Scientist: The target is a pentapeptide repeat-containing protein from a Euryarchaeota archaeon.

Target sequence: MDADLKYADIRFTDLTGADLRYADLTYAYLNYADLTNADFQDADLANAVLNYADLTNADFQDADLEDATLVEADLKFAKFSGATVTDANFDDTYWHETMWTDGVRYDTNQA

Starting binder: MSKREEAEELVERAKKIAEEKGLKYSAFPKGIVVRKGDYVIDVLILEDGSLDVLEVDPETKEYIKVTNPEEVIEQ

The predicted pose of the binder on its target:
């Protein structure tokens, strides 16, 4: 079942390894969440807020991040291949072997 | 002025103060986070229109609820 978390306040939540494929996370507040190893494949994160989240090794393949904000999020090893990142804010994010939308891994912010 | 309108006005004032002081911030529809030195001020307007204001240690993710948000924002 695809989770419906639209507008959810899940700040500071431990969601390590969570299966959020196909979830509706539009406008959700995930600030400061532990999302290490979370699976966001095909999830809708449009307008979601992930500031200061730990997204180490999170999988955003084919996710929609249009207008999302991820300021100072930890993106080490995260994957964004095929993701939509139009107007998303990736300011001050931490990159190491981060797979960007082109399928290439980078150690510097490509957003 | 309703509680929600007062909360929205405080978020807008926090954004303007952050801009004036050159502080890093991220604004979104129902709130704002502002980096202030060693901590982050996290402001969220809840569904009932009330304001949730936190002082957050971004390294540990521990926080304190702020009882006088106007003073914290104006500092």
């Amino acid at each position: 079942m695809d989770a419906d978390l639209k507008y959810a306040d899940i700040r500071f939540t431990d969601l390590t390894g969570a299966d959020l494929r196909y979830a509706d996370l539009t406008y959700a507040y995930l600030n400061y969440a532990d999302l290490t190893n979370a699976d966001f494949q095909d999830a809708d994160l449009a307008n979601a807020v992930l500031n200061y989240a730990d997204l180490t090794n999170a999988d955003f393949q084919d996710a929609d991040l249009e207008d999302a904000t991820l300021v100072e999020a930890d993106l080490k090893f995260a994957k964004f291949s095929g993701a939509t990142v139009t107007d998303a804010n990736f300011d001050d994010t931490y990159w190491h072997e981060t797979m960007w939308t082109d399928g290439v891994r980078y150690d510097t912010n490509q957003a | 002025m309703s509680k929600r309108e007062e909360a929205e006005e405080l978020v807008e004032r926090a954004k303007k103060i952050a801009e004036e002081k050159g502080l890093k911030y991220s604004a979104f529809p129902k709130g704002i986070v502002v980096r202030k030195g060693d901590y982050v001020i996290d402001v969220l307007i809840l569904e009932d229109g009330s304001l949730d204001v936190l002082e957050v240690d971004p390294e540990t993710k521990e926080y304190i609820k702020v009882t006088n948000p106007e003073e914290v924002i104006e500092q």

Colleague: All structures and binding outcomes here come from computed predictions, not measurements.

Scientist: With the starting binder as the template, the first trial changes arginine 35 to histidine, aspartate 42 to tyrosine, leucine 54 to glutamine and lysine 61 to tyrosine. What do the originals touch?

Colleague: All sit on strands. Arg35 and Asp42 form salt bridges with the target's Glu72 and Arg11, Leu54 meets its Phe12, and Lys61 its Tyr32 and Tyr52. Predicted affinity falls sharply, and no reliable pose emerges. Losing two charge pairs together may be too costly.

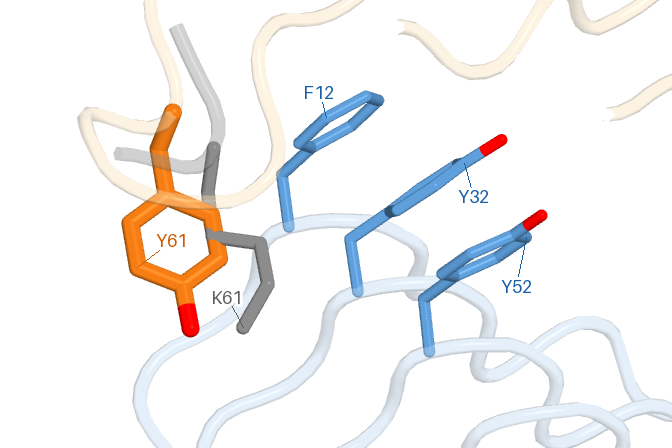
Binder lysine 61 to tyrosine near target Phe12, Tyr32 and Tyr52, with old side chains gray, new ones orange and target residues blue. Throughout, dashed lines are the polar contacts of just the one model drawn; the text follows the consensus of the predictions, so the two can differ.

Scientist: What about phenylalanine 28 to histidine, aspartate 42 to leucine, leucine 44 to tryptophan and lysine 61 to tyrosine?

Colleague: Phe28, on the first strand, rests on the target's Tyr29 and Val49. Leu44, on the third, covers its Asp9, Arg11 and Tyr29. The modelled interaction gets much weaker, again without a dependable pose. Leucine cannot reproduce Asp42's hydrogen bonds to target Asn31 and Tyr32, though any of these substitutions could contribute.

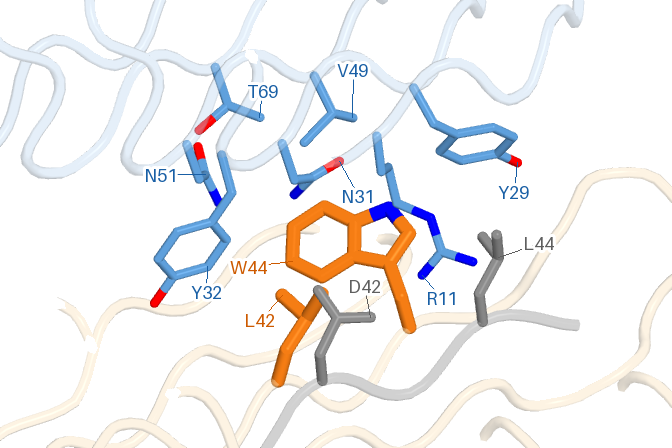
Binder leucine 44 to tryptophan and aspartate 42 to leucine, near target Arg11, Tyr29 and Tyr32.

Scientist: And lysine 30 to tryptophan with valine 40 to tyrosine?

Colleague: Lys30, in a loop, lies against the target's Tyr29, and Val40, on the third strand, against its Tyr52. Predicted affinity is lower. Trp30 reaches target Tyr27, Asn47 and Val49, and Tyr40 adds a hydrogen bond to target Glu72, while Asp42 loses its salt bridge. The larger rings find partners but may unsettle the fit.

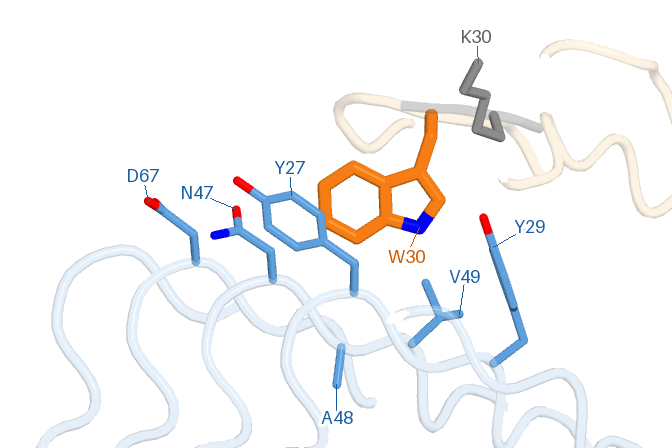
Binder lysine 30 to tryptophan, near target Tyr27, Tyr29, Asn47 and Val49.

Scientist: Suppose we change lysine 30 to phenylalanine and glutamate 62 to lysine.

Colleague: Lys30 has that contact with target Tyr29, while Glu62, on the fifth strand, has no lasting partner. Predicted affinity rises, and this becomes the template. Phe30 settles against target Tyr27, and Phe28 trades target Tyr29 for Thr69. The binder's Leu46 and Ile45 backbone now engage Tyr29, perhaps offsetting the loss of Asp42's salt bridge. Lys62 makes no steady contact, but either substitution could be responsible.

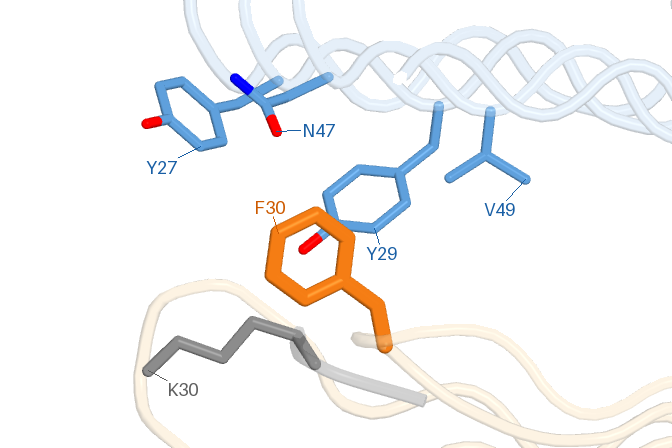
Binder lysine 30 to phenylalanine, near target Tyr27 and Tyr29.

Scientist: Next come phenylalanine 28 to methionine, arginine 35 to lysine, aspartate 42 to serine and valine 56 to alanine.

Colleague: On the target, Phe28 touches Val49 and Thr69, Arg35 grazes Glu72, Asp42 hydrogen-bonds to Tyr32, and Val56 sits against Phe12 and Tyr32. Predicted affinity is far lower, and the binder cannot be placed with confidence. Smaller side chains may leave the target's aromatic rings poorly covered.

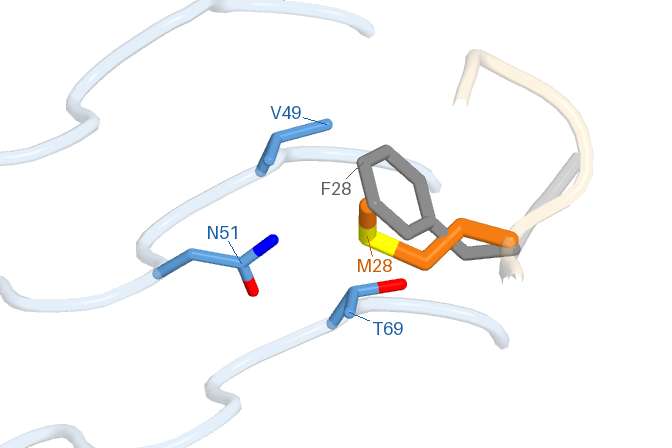
Binder phenylalanine 28 to methionine, near target Val49, Asn51 and Thr69.

Scientist: How do aspartate 42 to glutamate and aspartate 52 to lysine fare?

Colleague: Asp42 bonds to the target's Tyr32, and Asp52, on the fourth strand, pairs with its Arg11. The modelled interaction becomes much weaker, with no trustworthy pose. Lysine would probably repel that arginine, although the longer glutamate may also fit badly.

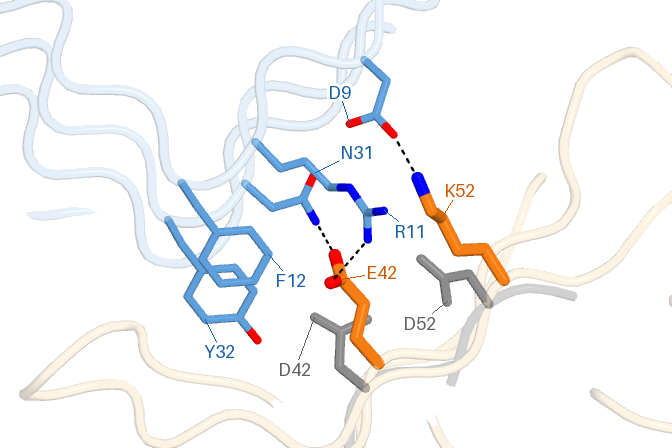
Binder aspartate 42 to glutamate and aspartate 52 to lysine, near target Arg11 and Tyr32.

Scientist: Take lysine 24 to arginine, phenylalanine 30 to lysine, leucine 46 to methionine and glutamate 47 to aspartate.

Colleague: Lys24, in a loop, pairs with the target's Asp92, and Phe30 touches its Tyr27. Leu46 and the Glu47 backbone meet its Tyr29, with Glu47 also against its Tyr7. Predicted affinity is higher, so all four substitutions enter the template. Arg24 bridges both Glu72 and Asp92 on the target. The restored Lys30 hydrogen-bonds to the backbone of target Tyr27 and Asn47 while lying across Tyr29 and Val49. Met46 and Asp47 keep their predecessors' contacts, so the added polar links are a plausible explanation.

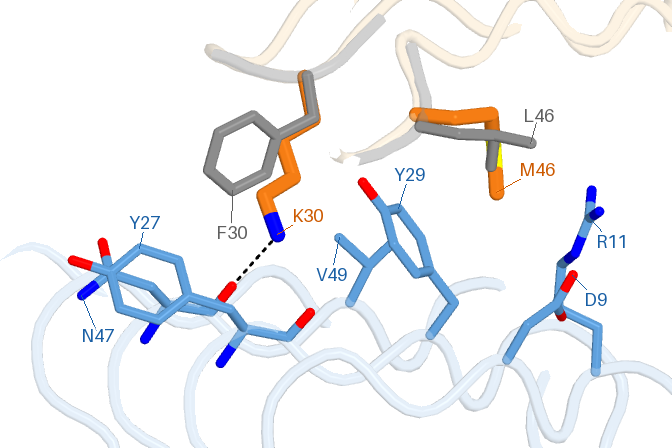
Binder phenylalanine 30 to lysine and leucine 46 to methionine, near target Tyr27, Tyr29, Asn47 and Val49.

Scientist: What follows from valine 33 to threonine, arginine 35 to tyrosine, isoleucine 45 to leucine and tyrosine 63 to phenylalanine?

Colleague: These strand residues meet the target's Tyr52, Glu72, Tyr29 and Phe12, respectively. Predicted affinity falls steeply. Leu45 and Phe63 keep their contacts, but Thr33 only brushes target Asn51, and Tyr35 gives up the salt bridge to lean on target Tyr52. That loss probably hurts, as may the disappearance of Lys30's hydrogen bonds.

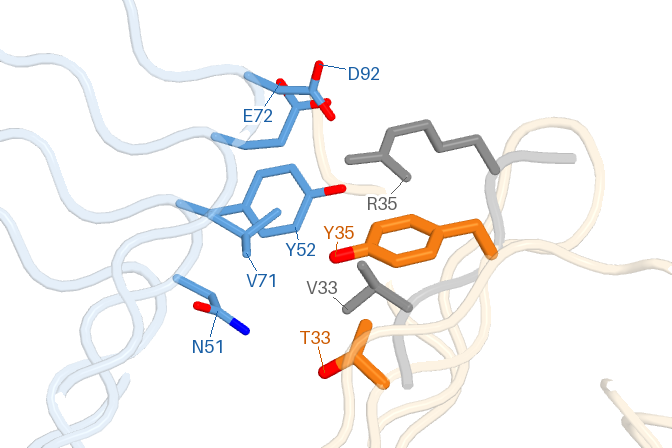
Binder arginine 35 to tyrosine and valine 33 to threonine, near target Asn51, Tyr52 and Glu72.

Scientist: What about lysine 62 to glutamate with glutamate 74 to lysine?

Colleague: Neither Lys62 nor Glu74, in the second helix, steadily touches the target. The modelled interaction gets far weaker. The new residues find no partners either, but Lys30 loses its bonds to the target backbone, while Asp42 regains its bridge to target Arg11. Any effect seems indirect.

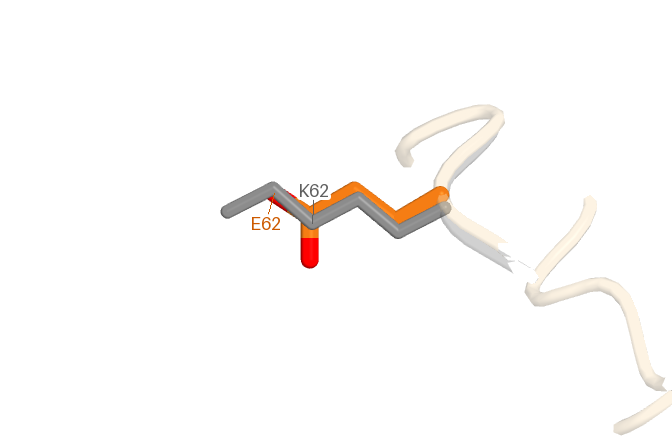
Binder lysine 62 to glutamate, with no target residue close enough to draw.

Scientist: And lysine 21 to arginine, together with lysine 62 to glutamate?

Colleague: Lys21, in the first helix, also lacks a regular target contact. Predicted affinity is much lower, with the same rearrangement as in the previous trial. Both trials restore Glu62, which suggests that lysine there matters, though direct contacts don't explain why.

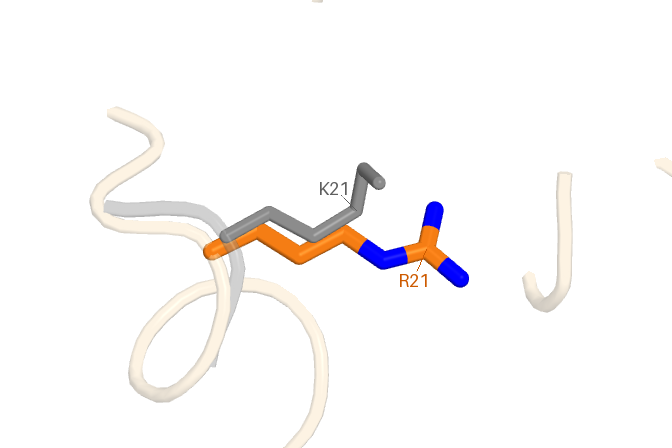
Binder lysine 21 to arginine, with no target residue nearby.

Scientist: Consider leucine 44 to tryptophan and tyrosine 63 to histidine.

Colleague: Leu44 lies against the target's Arg11 and Tyr29, and Tyr63 against its Phe12. There is a large fall in predicted affinity. His63 still reaches Phe12, but Trp44 exchanges Arg11 for target Val49, and the binder's Asp47 loses its backbone bond to Tyr29. Tryptophan may be too bulky here.

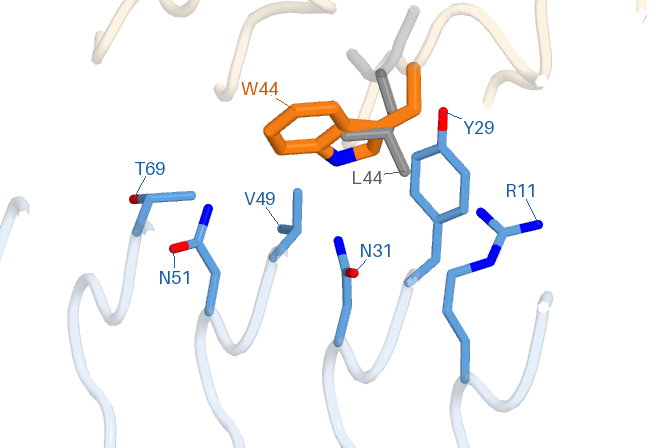
Binder leucine 44 to tryptophan, near target Arg11, Tyr29 and Val49.

Scientist: Now phenylalanine 28 to asparagine, arginine 35 to glutamine, leucine 44 to methionine and tyrosine 63 to leucine.

Colleague: On the target, Phe28 meets Thr69, Arg35 pairs with Glu72, Leu44 covers Arg11 and Tyr29, and Tyr63 touches Phe12. The modelled interaction gets drastically weaker, leaving no credible pose. Two rings and a charge vanish together, so the cause cannot be narrowed down.

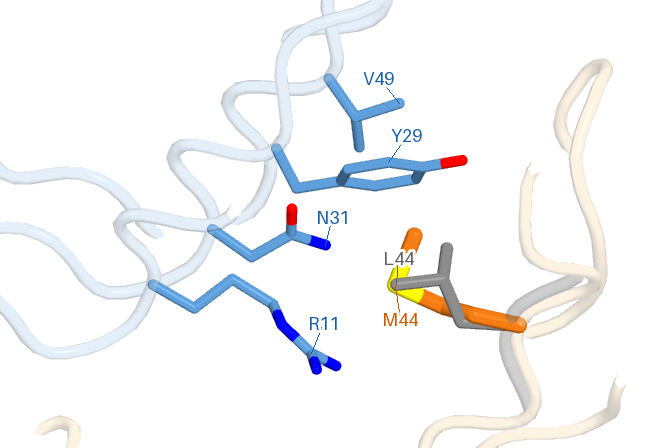
Binder leucine 44 to methionine, near target Arg11 and Tyr29.

Scientist: What happens with arginine 24 to phenylalanine and phenylalanine 28 to glutamine?

Colleague: Arg24 bridges the target's Glu72 and Asp92, and Phe28 rests on its Thr69. Predicted affinity falls a long way, and the binder shifts position. Phe24 lands on target Val71, while Gln28 hydrogen-bonds to target Asn31 and touches Val49. These contacts apparently cannot replace the salt bridges and aromatic packing.

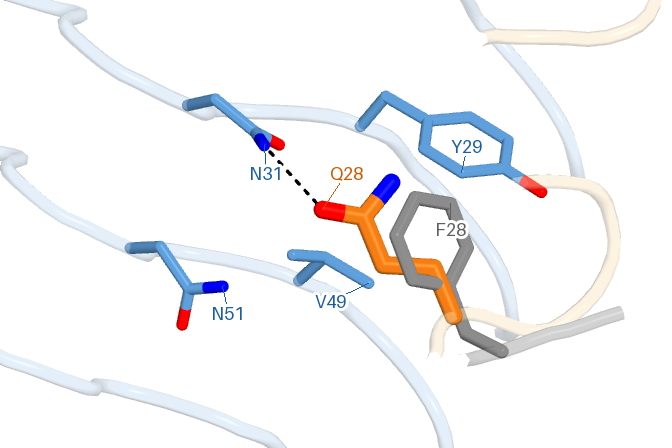
Binder phenylalanine 28 to glutamine, near target Asn31 and Val49.

Scientist: How about leucine 10 to alanine with glutamate 74 to lysine?

Colleague: Both are helix residues with no persistent target contact. The modelled interaction gets stronger, and the template takes both substitutions. Neither new residue engages the target, so contacts offer no explanation. Lys74 also appeared in the earlier trial with Glu62, which adds to the suspicion that Glu62 caused that fall.

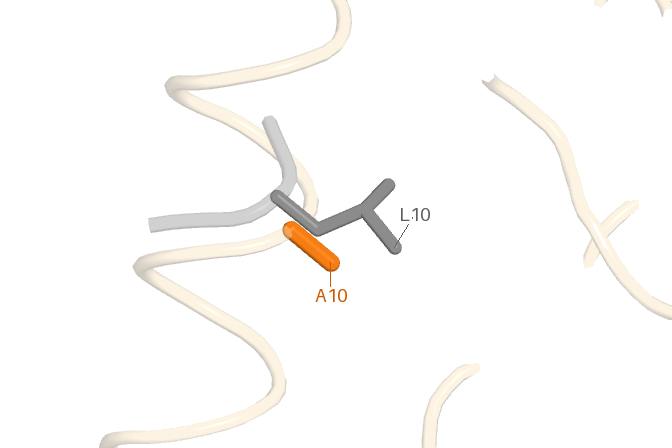
Binder leucine 10 to alanine, with no target residue in range.

Scientist: Then arginine 35 to methionine, valine 40 to alanine, leucine 44 to phenylalanine and proline 58 to leucine?

Colleague: Arg35 now pairs with the target's Glu72 and Asp92. Val40 and the loop residue Pro58 touch its Tyr52, and Leu44 its Arg11 and Tyr29. Predicted affinity is far lower. Phe44 and Leu58 keep those partners, but Met35 merely skims Tyr52 and Ala40 loses contact. The missing salt bridges and thinner packing are likely contributors.

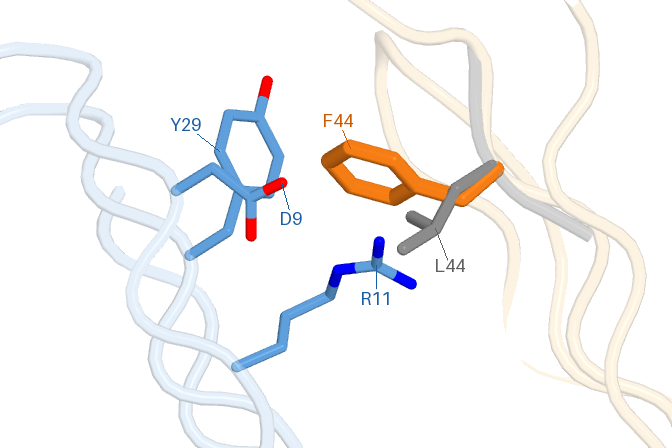
Binder leucine 44 to phenylalanine, near target Asp9, Arg11 and Tyr29.

Scientist: What of leucine 44 to serine and aspartate 52 to asparagine?

Colleague: Both originals engage the target's Arg11, Leu44 by packing and Asp52 by charge, and Leu44 also covers its Tyr29. Predicted affinity falls heavily. Ser44 hardly reaches target Arg11 and Asn31, and Asn52 offers Arg11 only a hydrogen bond. That arginine seems to favor nonpolar cover together with a negative partner.

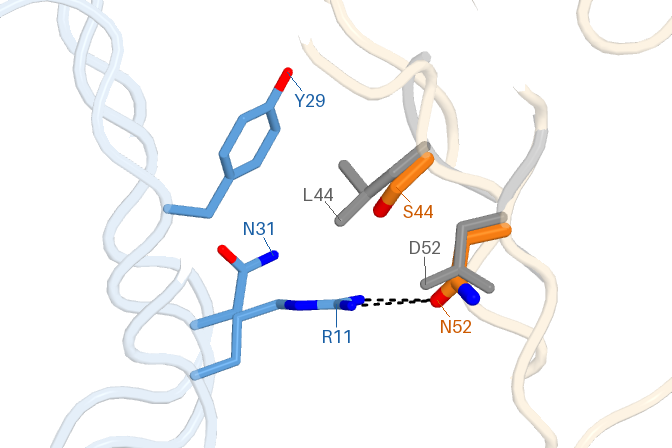
Binder leucine 44 to serine and aspartate 52 to asparagine, near target Arg11, Tyr29 and Asn31.

Scientist: Suppose we change lysine 30 to arginine and leucine 54 to methionine.

Colleague: Lys30 bonds to the backbone of target Tyr27 and Asn47 and lies over Tyr29 and Val49. Leu54 touches target Phe12. The modelled interaction gets much weaker. Met54 keeps its contact, but Arg30 moves to target Tyr7 and forms neither hydrogen bond. Positive charge alone appears insufficient at this position.

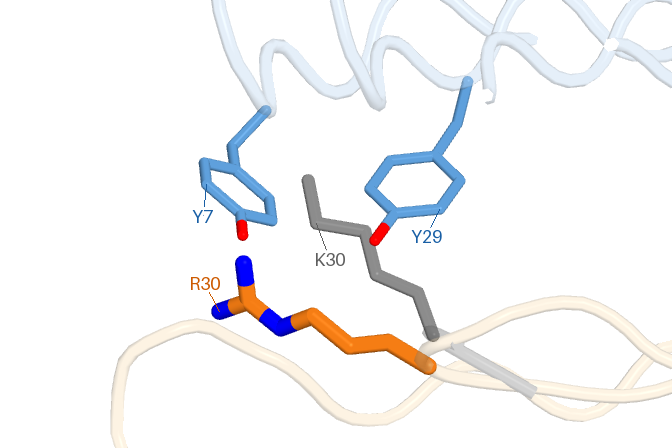
Binder lysine 30 to arginine, near target Tyr7 and Tyr29.

Scientist: And lysine 30 to histidine with valine 33 to asparagine?

Colleague: Lys30 holds those same contacts, and Val33, on the second strand, sits against the target's Tyr52. Predicted affinity is much lower. Asn33 keeps Tyr52 and adds a hydrogen bond to target Asn51, but His30 retains only target Tyr29. Histidine may lack the reach for lysine's bonds to the target backbone.

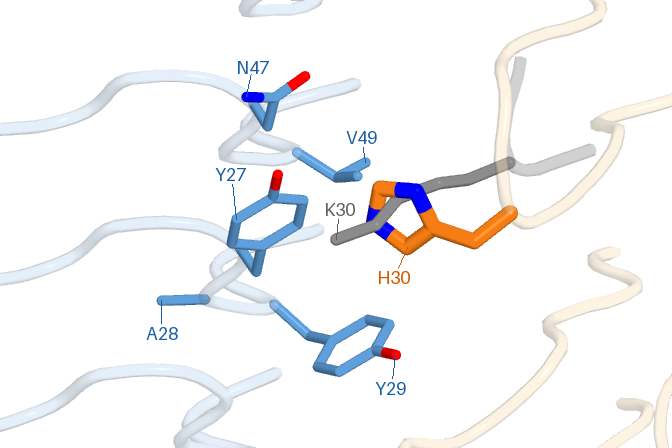
Binder lysine 30 to histidine, near target Tyr27, Tyr29, Asn47 and Val49.

Scientist: Which design comes out best overall?

Colleague: It is the template carrying Ala10, Arg24, Met46, Asp47, Lys62 and Lys74. Its predicted affinity is far higher than the starting binder's, and its interface is modelled with confidence.

Final binder: MSKREEAEEAVERAKKIAEEKGLRYSAFPKGIVVRKGDYVIDVLIMDDGSLDVLEVDPETKKYIKVTNPEEVIKQ

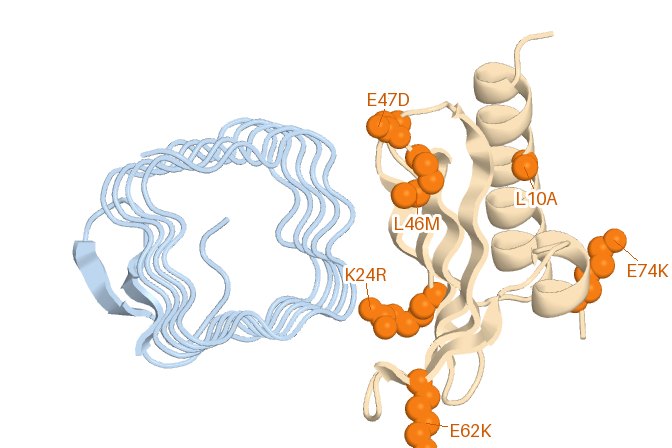
The whole final complex, with the target pale blue, the binder pale orange and side chains that differ from the start as orange spheres.

Scientist: So what does this target want from a binder?

Colleague: The predictions favor a sheet that covers the target's exposed tyrosines and phenylalanine while pairing with its charges. Binder Arg24 and Arg35 face the acidic Glu72 and Asp92, and binder Asp52 faces Arg11. Lysine suits position 30, where it can bond to the target backbone, although phenylalanine served in an earlier template.

For packing, they favor Leu44 and Met46 against target Arg11 and Tyr29, Phe28 against Thr69, and Val33, Val40 and Pro58 around Tyr52. Binder Leu54, Val56, Lys61 and Tyr63 cover target Phe12. Hydrogen bonds run from binder Asp42 to target Tyr32, and from the backbone at binder positions 45 and 47 to target Tyr29.

The predictions argue against removing the paired charges, making position 44 much larger or smaller, replacing Phe28 or Asp42, and restoring glutamate at 62. Because every trial combines substitutions, each of these single-position preferences remains an inference.